Side-chain substitutions in a minibinder against UPF0122 protein NE646_08690

A phenylalanine on a helix, flanked in sequence by an aspartate and a tyrosine, marked the site addressed on UPF0122 protein NE646_08690 from Eubacteriales. All structures and binding outcomes here were computed predictions, and none was measured.

Target sequence: MSKNLEIALLCDFYGELLTEKQRDCIVLYYDQDLSLGEIAENTGITRQGVRDSIKRGEATLLEMEEKLGLCRRYRQMYQGLERITQEAKNISLLNDNYNSSAEIERSVKAILETVKEIGE

Starting 70-residue minibinder: MFRPSRRSIRRFFRRQASREPGAVREYRRLRRRYGAEGALRRVREALRSGDASPFAVALLALLMLDASAS

Folding the sequences together gives this model.
């Protein structure tokens, strides 16, 4: 898997740090899946200019993620929320299978509601 | 390819900003003194110069929240 496939995601976190040209080229290339030639045709700049804008934008996005780690921190948070969700669902299943405690079920539902609020 | 929703990313940025209560005050001060575009430019310059402090991250979060508020 190529790390460059995640460039669009890094742009969601750091896109305001790019020039408008760099951001536009990256979005067209990674989100809309245009070729360099198609981007050049649509924007009226040379194919080499498009390539340079994408490379400089990518370099900036990768540098910022290395320094700040916001995308990694976001992913870690959501991975944690996913694990909490699975454990809560496991507790609910165990409770249903043997004890059927209403207090336990209320706690499970509160946990899942909180996870949903954090993730939304 | 999984991609977080715009709302989810905005909530994440709010949390980053709230970790540094003084950052909201400083960001608003920059906006009053230099305007929205001037504040944006100053935050960009600090981050590009290598400032990775929690305070600078909170200012980036506020900039991203402002930019996506339309």
């Amino acid at each position: 898997m190529s790390k460059n496939l995640e460039i669009a995601l890094l742009c969601d976190f750091y896109g305001e740090l790019l020039t408008e040209k760099q951001r536009d080229c990256i979005v067209l290339y990674y989100d809309q899946d245009l070729s360099l030639g198609e981007i050049a045709e649509n924007t009226g700049i040379t194919r080499q200019g498009v390539r340079d804008s994408i490379k400089r934008g990518e370099a900036t996005l990768l540098e910022m993620e290395e320094k700040l780690g916001l995308c990694r921190r976001y992913r870690q948070m959501y991975q944690g929320l996913e694990r909490i969700t699975q454990e809560a669902k496991n507790i609910s299943l165990l409770n249903d299978n043997y004890n059927s405690s209403a207090e336990i079920e209320r706690s499970v539902k509160a946990i899942l509601e909180t996870v949903k609020e954090i993730g939304e | 390819m999984f991609r977080p929703s715009r709302r989810s990313i905005r909530r994440f940025f709010r949390r980053q900003a709230s970790r540094e209560p003084g950052a909201v005050r400083e960001y608003r001060r920059l906006r009053r003194r230099y305007g929205a575009e001037g504040a944006l430019r100053r935050v960009r310059e600090a981050l590009r110069s290598g400032d990775a402090s929690p305070f600078a991250v909170a200012l980036l979060a506020l900039l991203m929240l402002d930019a996506s508020a339309s």

In the starting model, that phenylalanine, target F13, met binder F12 and F13 on helix 1. The binder's opening loop reached target D12 and D31, while its helices 3 and 4 lay against target E16 and L17. Each variant was built from, and compared with, the best design so far, called the incumbent.

1. The substitution I9N put asparagine in binder helix 1, where isoleucine had rested against target D12. Introducing it lowered predicted binding. The asparagine only grazed that aspartate, and binder R3 lost contact with target A8. The polar amide probably filled the space less well than isoleucine.

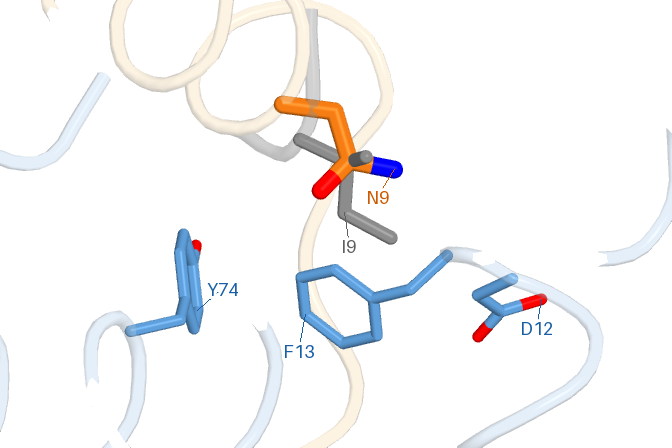
I9N is shown with the old side chain in gray, the new one in orange, and target D12, F13 and Y74 in blue. The close-ups each come from a single predicted structure, whose polar contacts are dashed; the description keeps to bonds found in a majority of the models.

2. M1S replaced the binder's first residue, a loop methionine that only brushed target L5. Compared with the incumbent, it produced tighter predicted binding and was carried forward. The serine made no lasting contact with the target, so the contacts did not explain the gain.

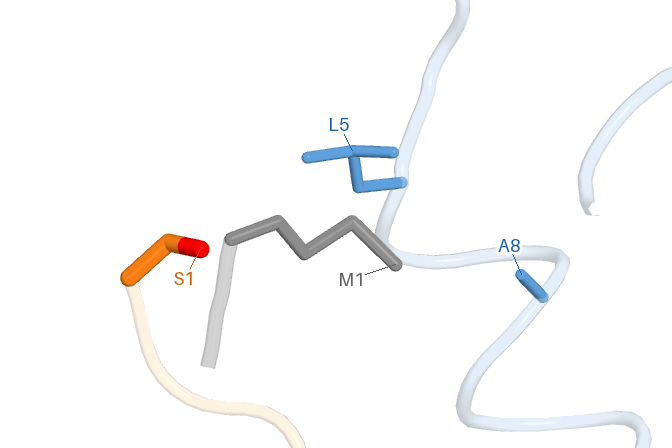
M1S is shown with target L5 and A8.

3. F13K put lysine in helix 1, where the binder's phenylalanine had leaned on target F13. The predicted effect was unfavorable for binding. Lysine still touched that residue and hydrogen-bonded to its backbone, but binder R48, V57 and L60 lost contacts with target L17, L70 and Y14, respectively. A charged group probably suited this largely nonpolar patch poorly.

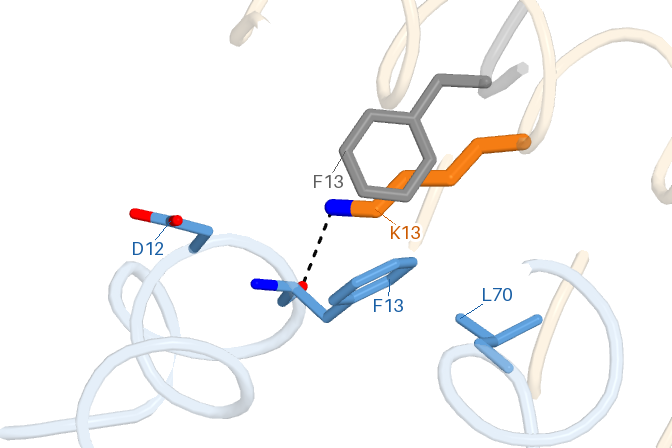
F13K is shown with target D12, F13 and L70.

4. R11M, F13D and L63A came together. In helix 1, binder R11 had hydrogen-bonded to the backbone of target E117 and E120, and binder F13 had met target F13; in helix 4, binder L63 had touched target E16. Carrying all three, the binder formed a far weaker predicted interaction than the incumbent. It could not be placed reliably, leaving its contacts unknown. Aspartate beside an aromatic ring was a plausible liability, but no substitution could be singled out.

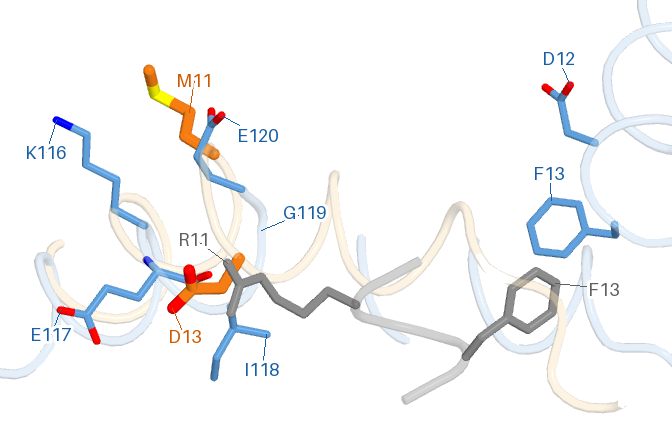
R11M and F13D are laid onto the incumbent's pose, with target D12, F13 and K116 through E120.

5. F2W, L47F and L63M changed the opening loop, helix 3 and helix 4. Binder F2 had touched target L9, Y74, R75 and Y78, binder L47 target L17 and K67, and binder L63 target E16. Predicted binding deteriorated versus the incumbent. The tryptophan kept only target L9 and R75, the phenylalanine met target M64 and L68, and the methionine met target L17. Losing the tyrosine contacts may have contributed, though the effects were not separated.

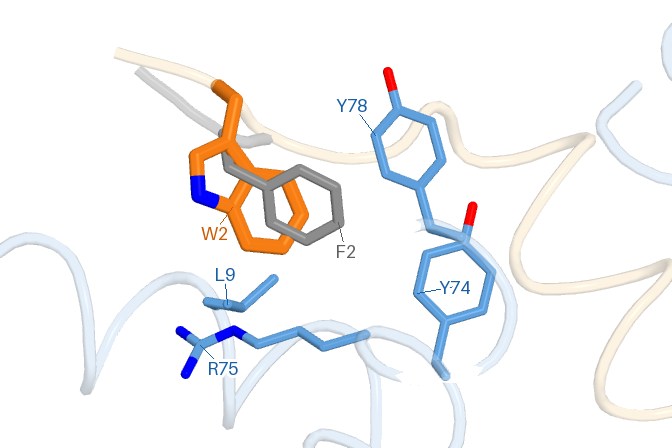
F2W is shown with target L9, Y74, R75 and Y78.

6. I9Y placed tyrosine where the helix 1 isoleucine had touched target D12. The modelled interaction lost strength against the incumbent. Tyrosine kept that contact and added a hydrogen bond to the aspartate's backbone, but binder V57 parted from target L70. Taken with I9N, this suggested that a compact, nonpolar side chain suited the position.

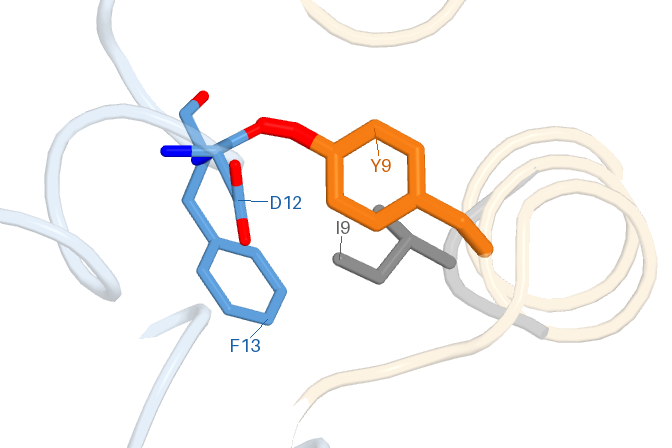
I9Y is shown with target D12 and F13.

7. G50Y, L63Y and A67K replaced a loop glycine that skimmed target K67 and two helix 4 residues lying against target E16. Introducing them lowered predicted binding. Binder Y50 still hardly reached the lysine, binder K67 stayed on target E16, and binder Y63 touched target E16 and L17, hydrogen-bonding to the glutamate's backbone. Binder R48, V57 and M64 all lost contacts, so the combined bulk may have displaced helices 3 and 4.

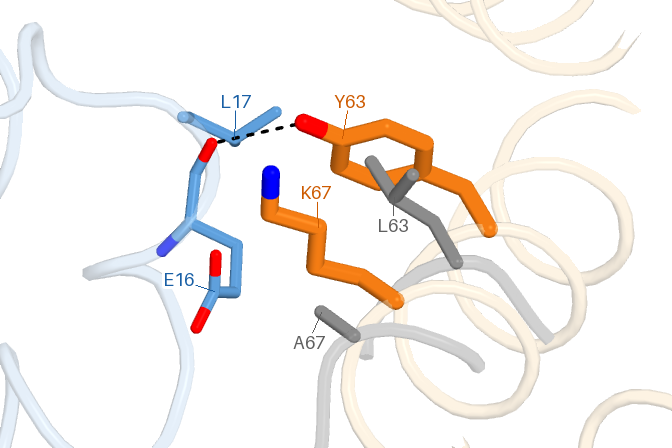
L63Y and A67K are shown with target E16 and L17.

8. L47V shortened a helix 3 residue that had touched target L17 and hydrogen-bonded through its own backbone to target K67. Compared with the incumbent, it produced tighter computed binding and was kept alongside M1S. Valine nestled against target M64, K67 and L68, and binder P4, S8 and F13 gained contacts. The smaller side chain may have let the binder settle better, outweighing the loss of several backbone hydrogen bonds.

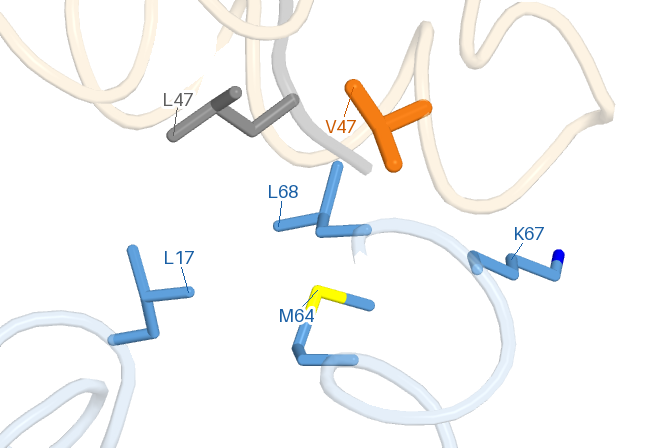
L47V is shown with target L17, M64, K67 and L68.

9. F12I removed a helix 1 ring that had sat among target L70, R73, Y74 and M77. The predicted effect was strongly unfavorable. Isoleucine touched target F13, L70 and Y74 but missed R73 and M77, and binder S8 lost its hydrogen bond to target Y74. The branched side chain probably lacked the reach and flat face this pocket needed.

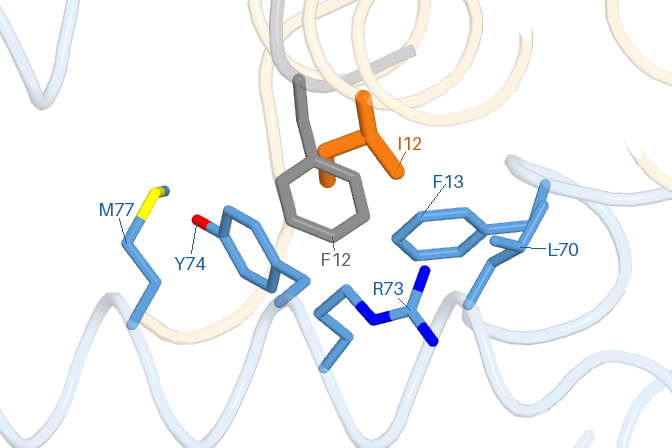
F12I is shown with target F13, L70, R73, Y74 and M77.

10. F13W enlarged the neighboring binder ring, which by then touched target F13 and L70. Carrying it, the binder formed a weaker predicted interaction than the incumbent. Tryptophan kept target L70 but traded target F13 for Y14, while binder F12 lost target M77. Aromatic character alone seemed insufficient, perhaps because the larger ring shifted its neighbors.

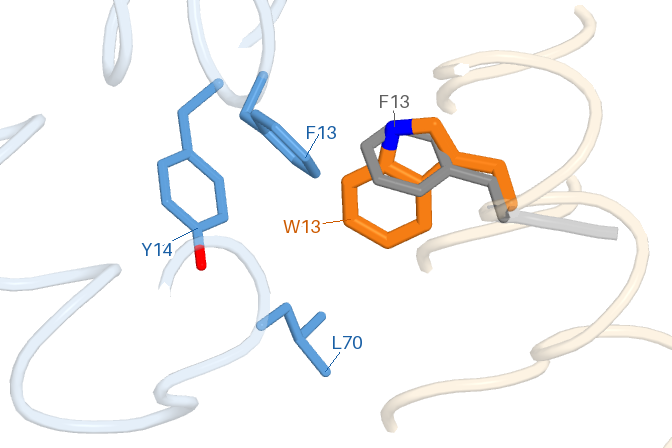
F13W is shown with target F13, Y14 and L70.

11. S8N replaced a helix 1 serine that had touched and hydrogen-bonded to target Y74. Predicted binding held steady, and the incumbent stayed. Asparagine lay against target E120 instead, suggesting that the serine's hydrogen bond was either dispensable or offset by the new contact.

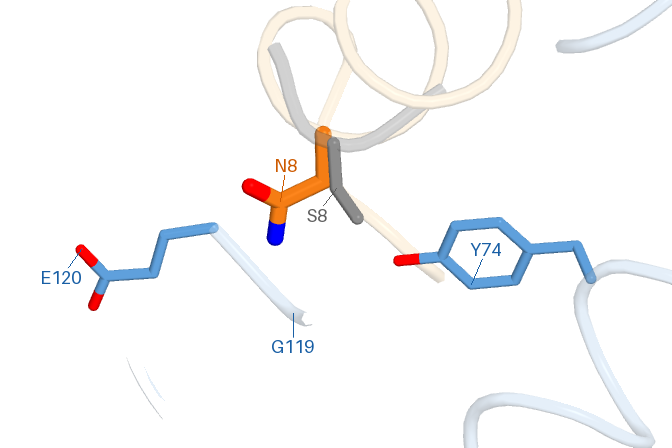
S8N is shown with target Y74, G119 and E120.

12. R3P, F12W and V47I were combined. Binder R3, in the opening loop, had touched target A8 and formed salt bridges with target D12 and D31; binder F12 had occupied the pocket by target Y74, and binder V47 had met target M64, K67 and L68. The modelled interaction lost a great deal of strength against the incumbent. Proline made no stable contact, tryptophan exchanged target R73 for F13, and isoleucine reverted to the earlier leucine's contacts. The lost salt bridges may have mattered, although binder R6 picked up target D12 and any of the three substitutions could have contributed.

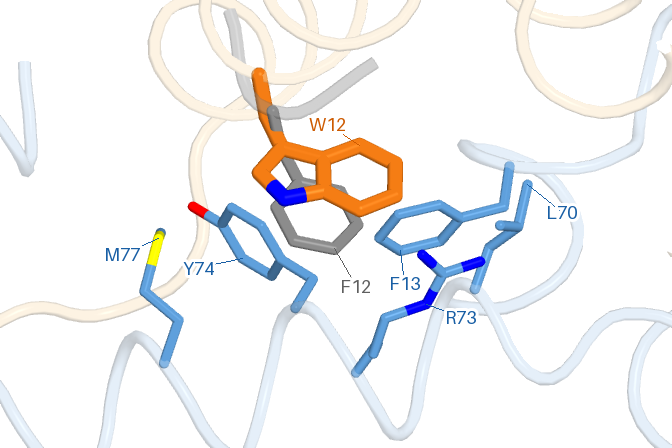
F12W is shown with target F13, L70, R73, Y74 and M77.

13. S68A removed the hydroxyl from a helix 4 residue resting on target E16. Introducing it left predicted binding essentially intact, and it was not adopted. Alanine made the same contact, so the hydroxyl probably contributed little.

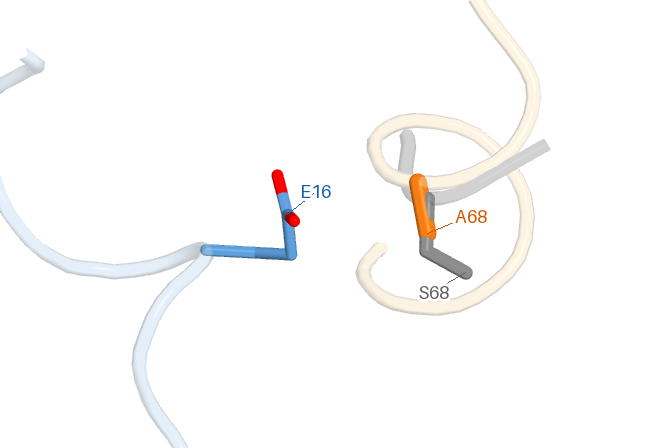
S68A is shown with target E16.

14. R3L changed only the loop arginine that had touched target A8 and paired with target D12 and D31. Compared with the incumbent, it produced looser predicted binding. Leucine formed no salt bridges and merely grazed target Y74, supporting the inference that these aspartates favored a positively charged partner.

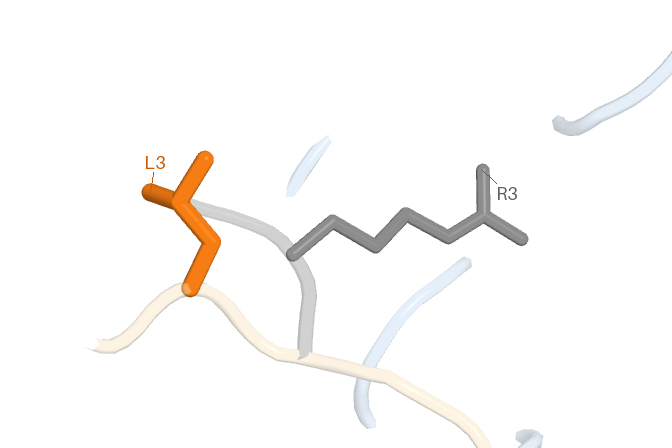
R3L is shown with the old binder laid onto the new pose and no target residue close enough to draw.

15. Q16E, R44V and A61M altered helices 1, 3 and 4. Binder Q16 had hydrogen-bonded to target R73, binder R44 had touched target L17 and bonded to its backbone, and binder A61 had lacked a steady partner. Carrying these substitutions, the binder formed a stronger predicted interaction than the incumbent, and all three were kept. Glutamate made a salt bridge with target R73, methionine reached target L70, and valine scarcely met target L17. Binder R48 also gained a hydrogen bond to target T60. Charge pairing and added nonpolar contact were both plausible causes, but neither was isolated.

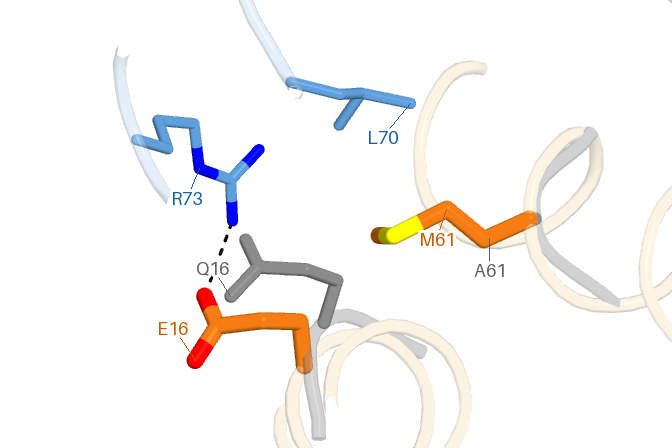
Q16E and A61M are shown with target L70 and R73.

16. M64I replaced a binder helix 4 methionine that had lain against target Y14 and L17. Predicted binding held about level with the incumbent, which was retained. Isoleucine touched target E16 and L17, while binder V57 lost target L68. The position apparently tolerated either nonpolar shape.

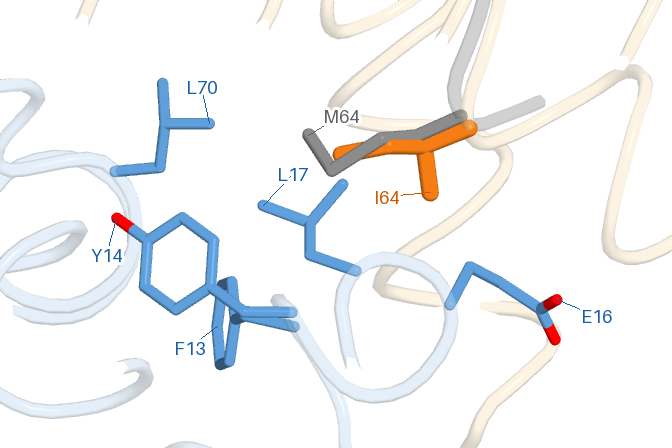
M64I is shown with target F13, Y14, E16, L17 and L70.

The best design overall was variant 15, carrying M1S, Q16E, R44V, L47V and A61M. Its predicted binding was far better than that of the starting design, and its interface was modelled with confidence.

Final sequence: SFRPSRRSIRRFFRREASREPGAVREYRRLRRRYGAEGALRRVVEAVRSGDASPFAVALLMLLMLDASAS

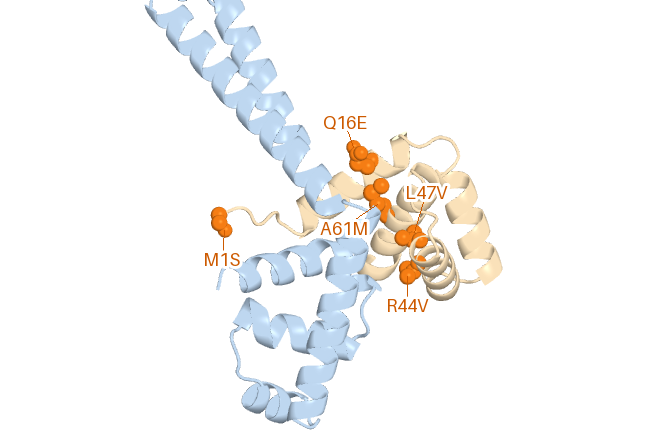
The final complex is shown with the target in pale blue, the binder in pale orange, and side chains that differ from the start as orange spheres.

For this target, the predictions favored phenylalanine at binder positions 12 and 13, the first against target R73, Y74 and M77 and the second against target F13 and L70. Around that core they favored arginine at position 3 for target D12 and D31, isoleucine at 9, and a small, nonpolar valine at 47 beside target K67 and L68. Glutamate at 16, facing target R73, and methionine at 61, facing target L70, were favored as part of a set with valine at 44. Binder F2, P4 and R48 also made broad contacts in the final model, though none was varied alone. Binder positions 8, 64 and 68 each tolerated the one modest change tried.

The predictions argued against isoleucine at binder position 12, lysine or a larger ring at 13, polar replacements at 9, and removing the positive charge at 3. Combinations that added bulky aromatics at 2 and 47, or at 50 and 63, also fared poorly. A new hydrogen bond to the target's backbone was not enough to raise predicted binding when nonpolar contacts were lost elsewhere.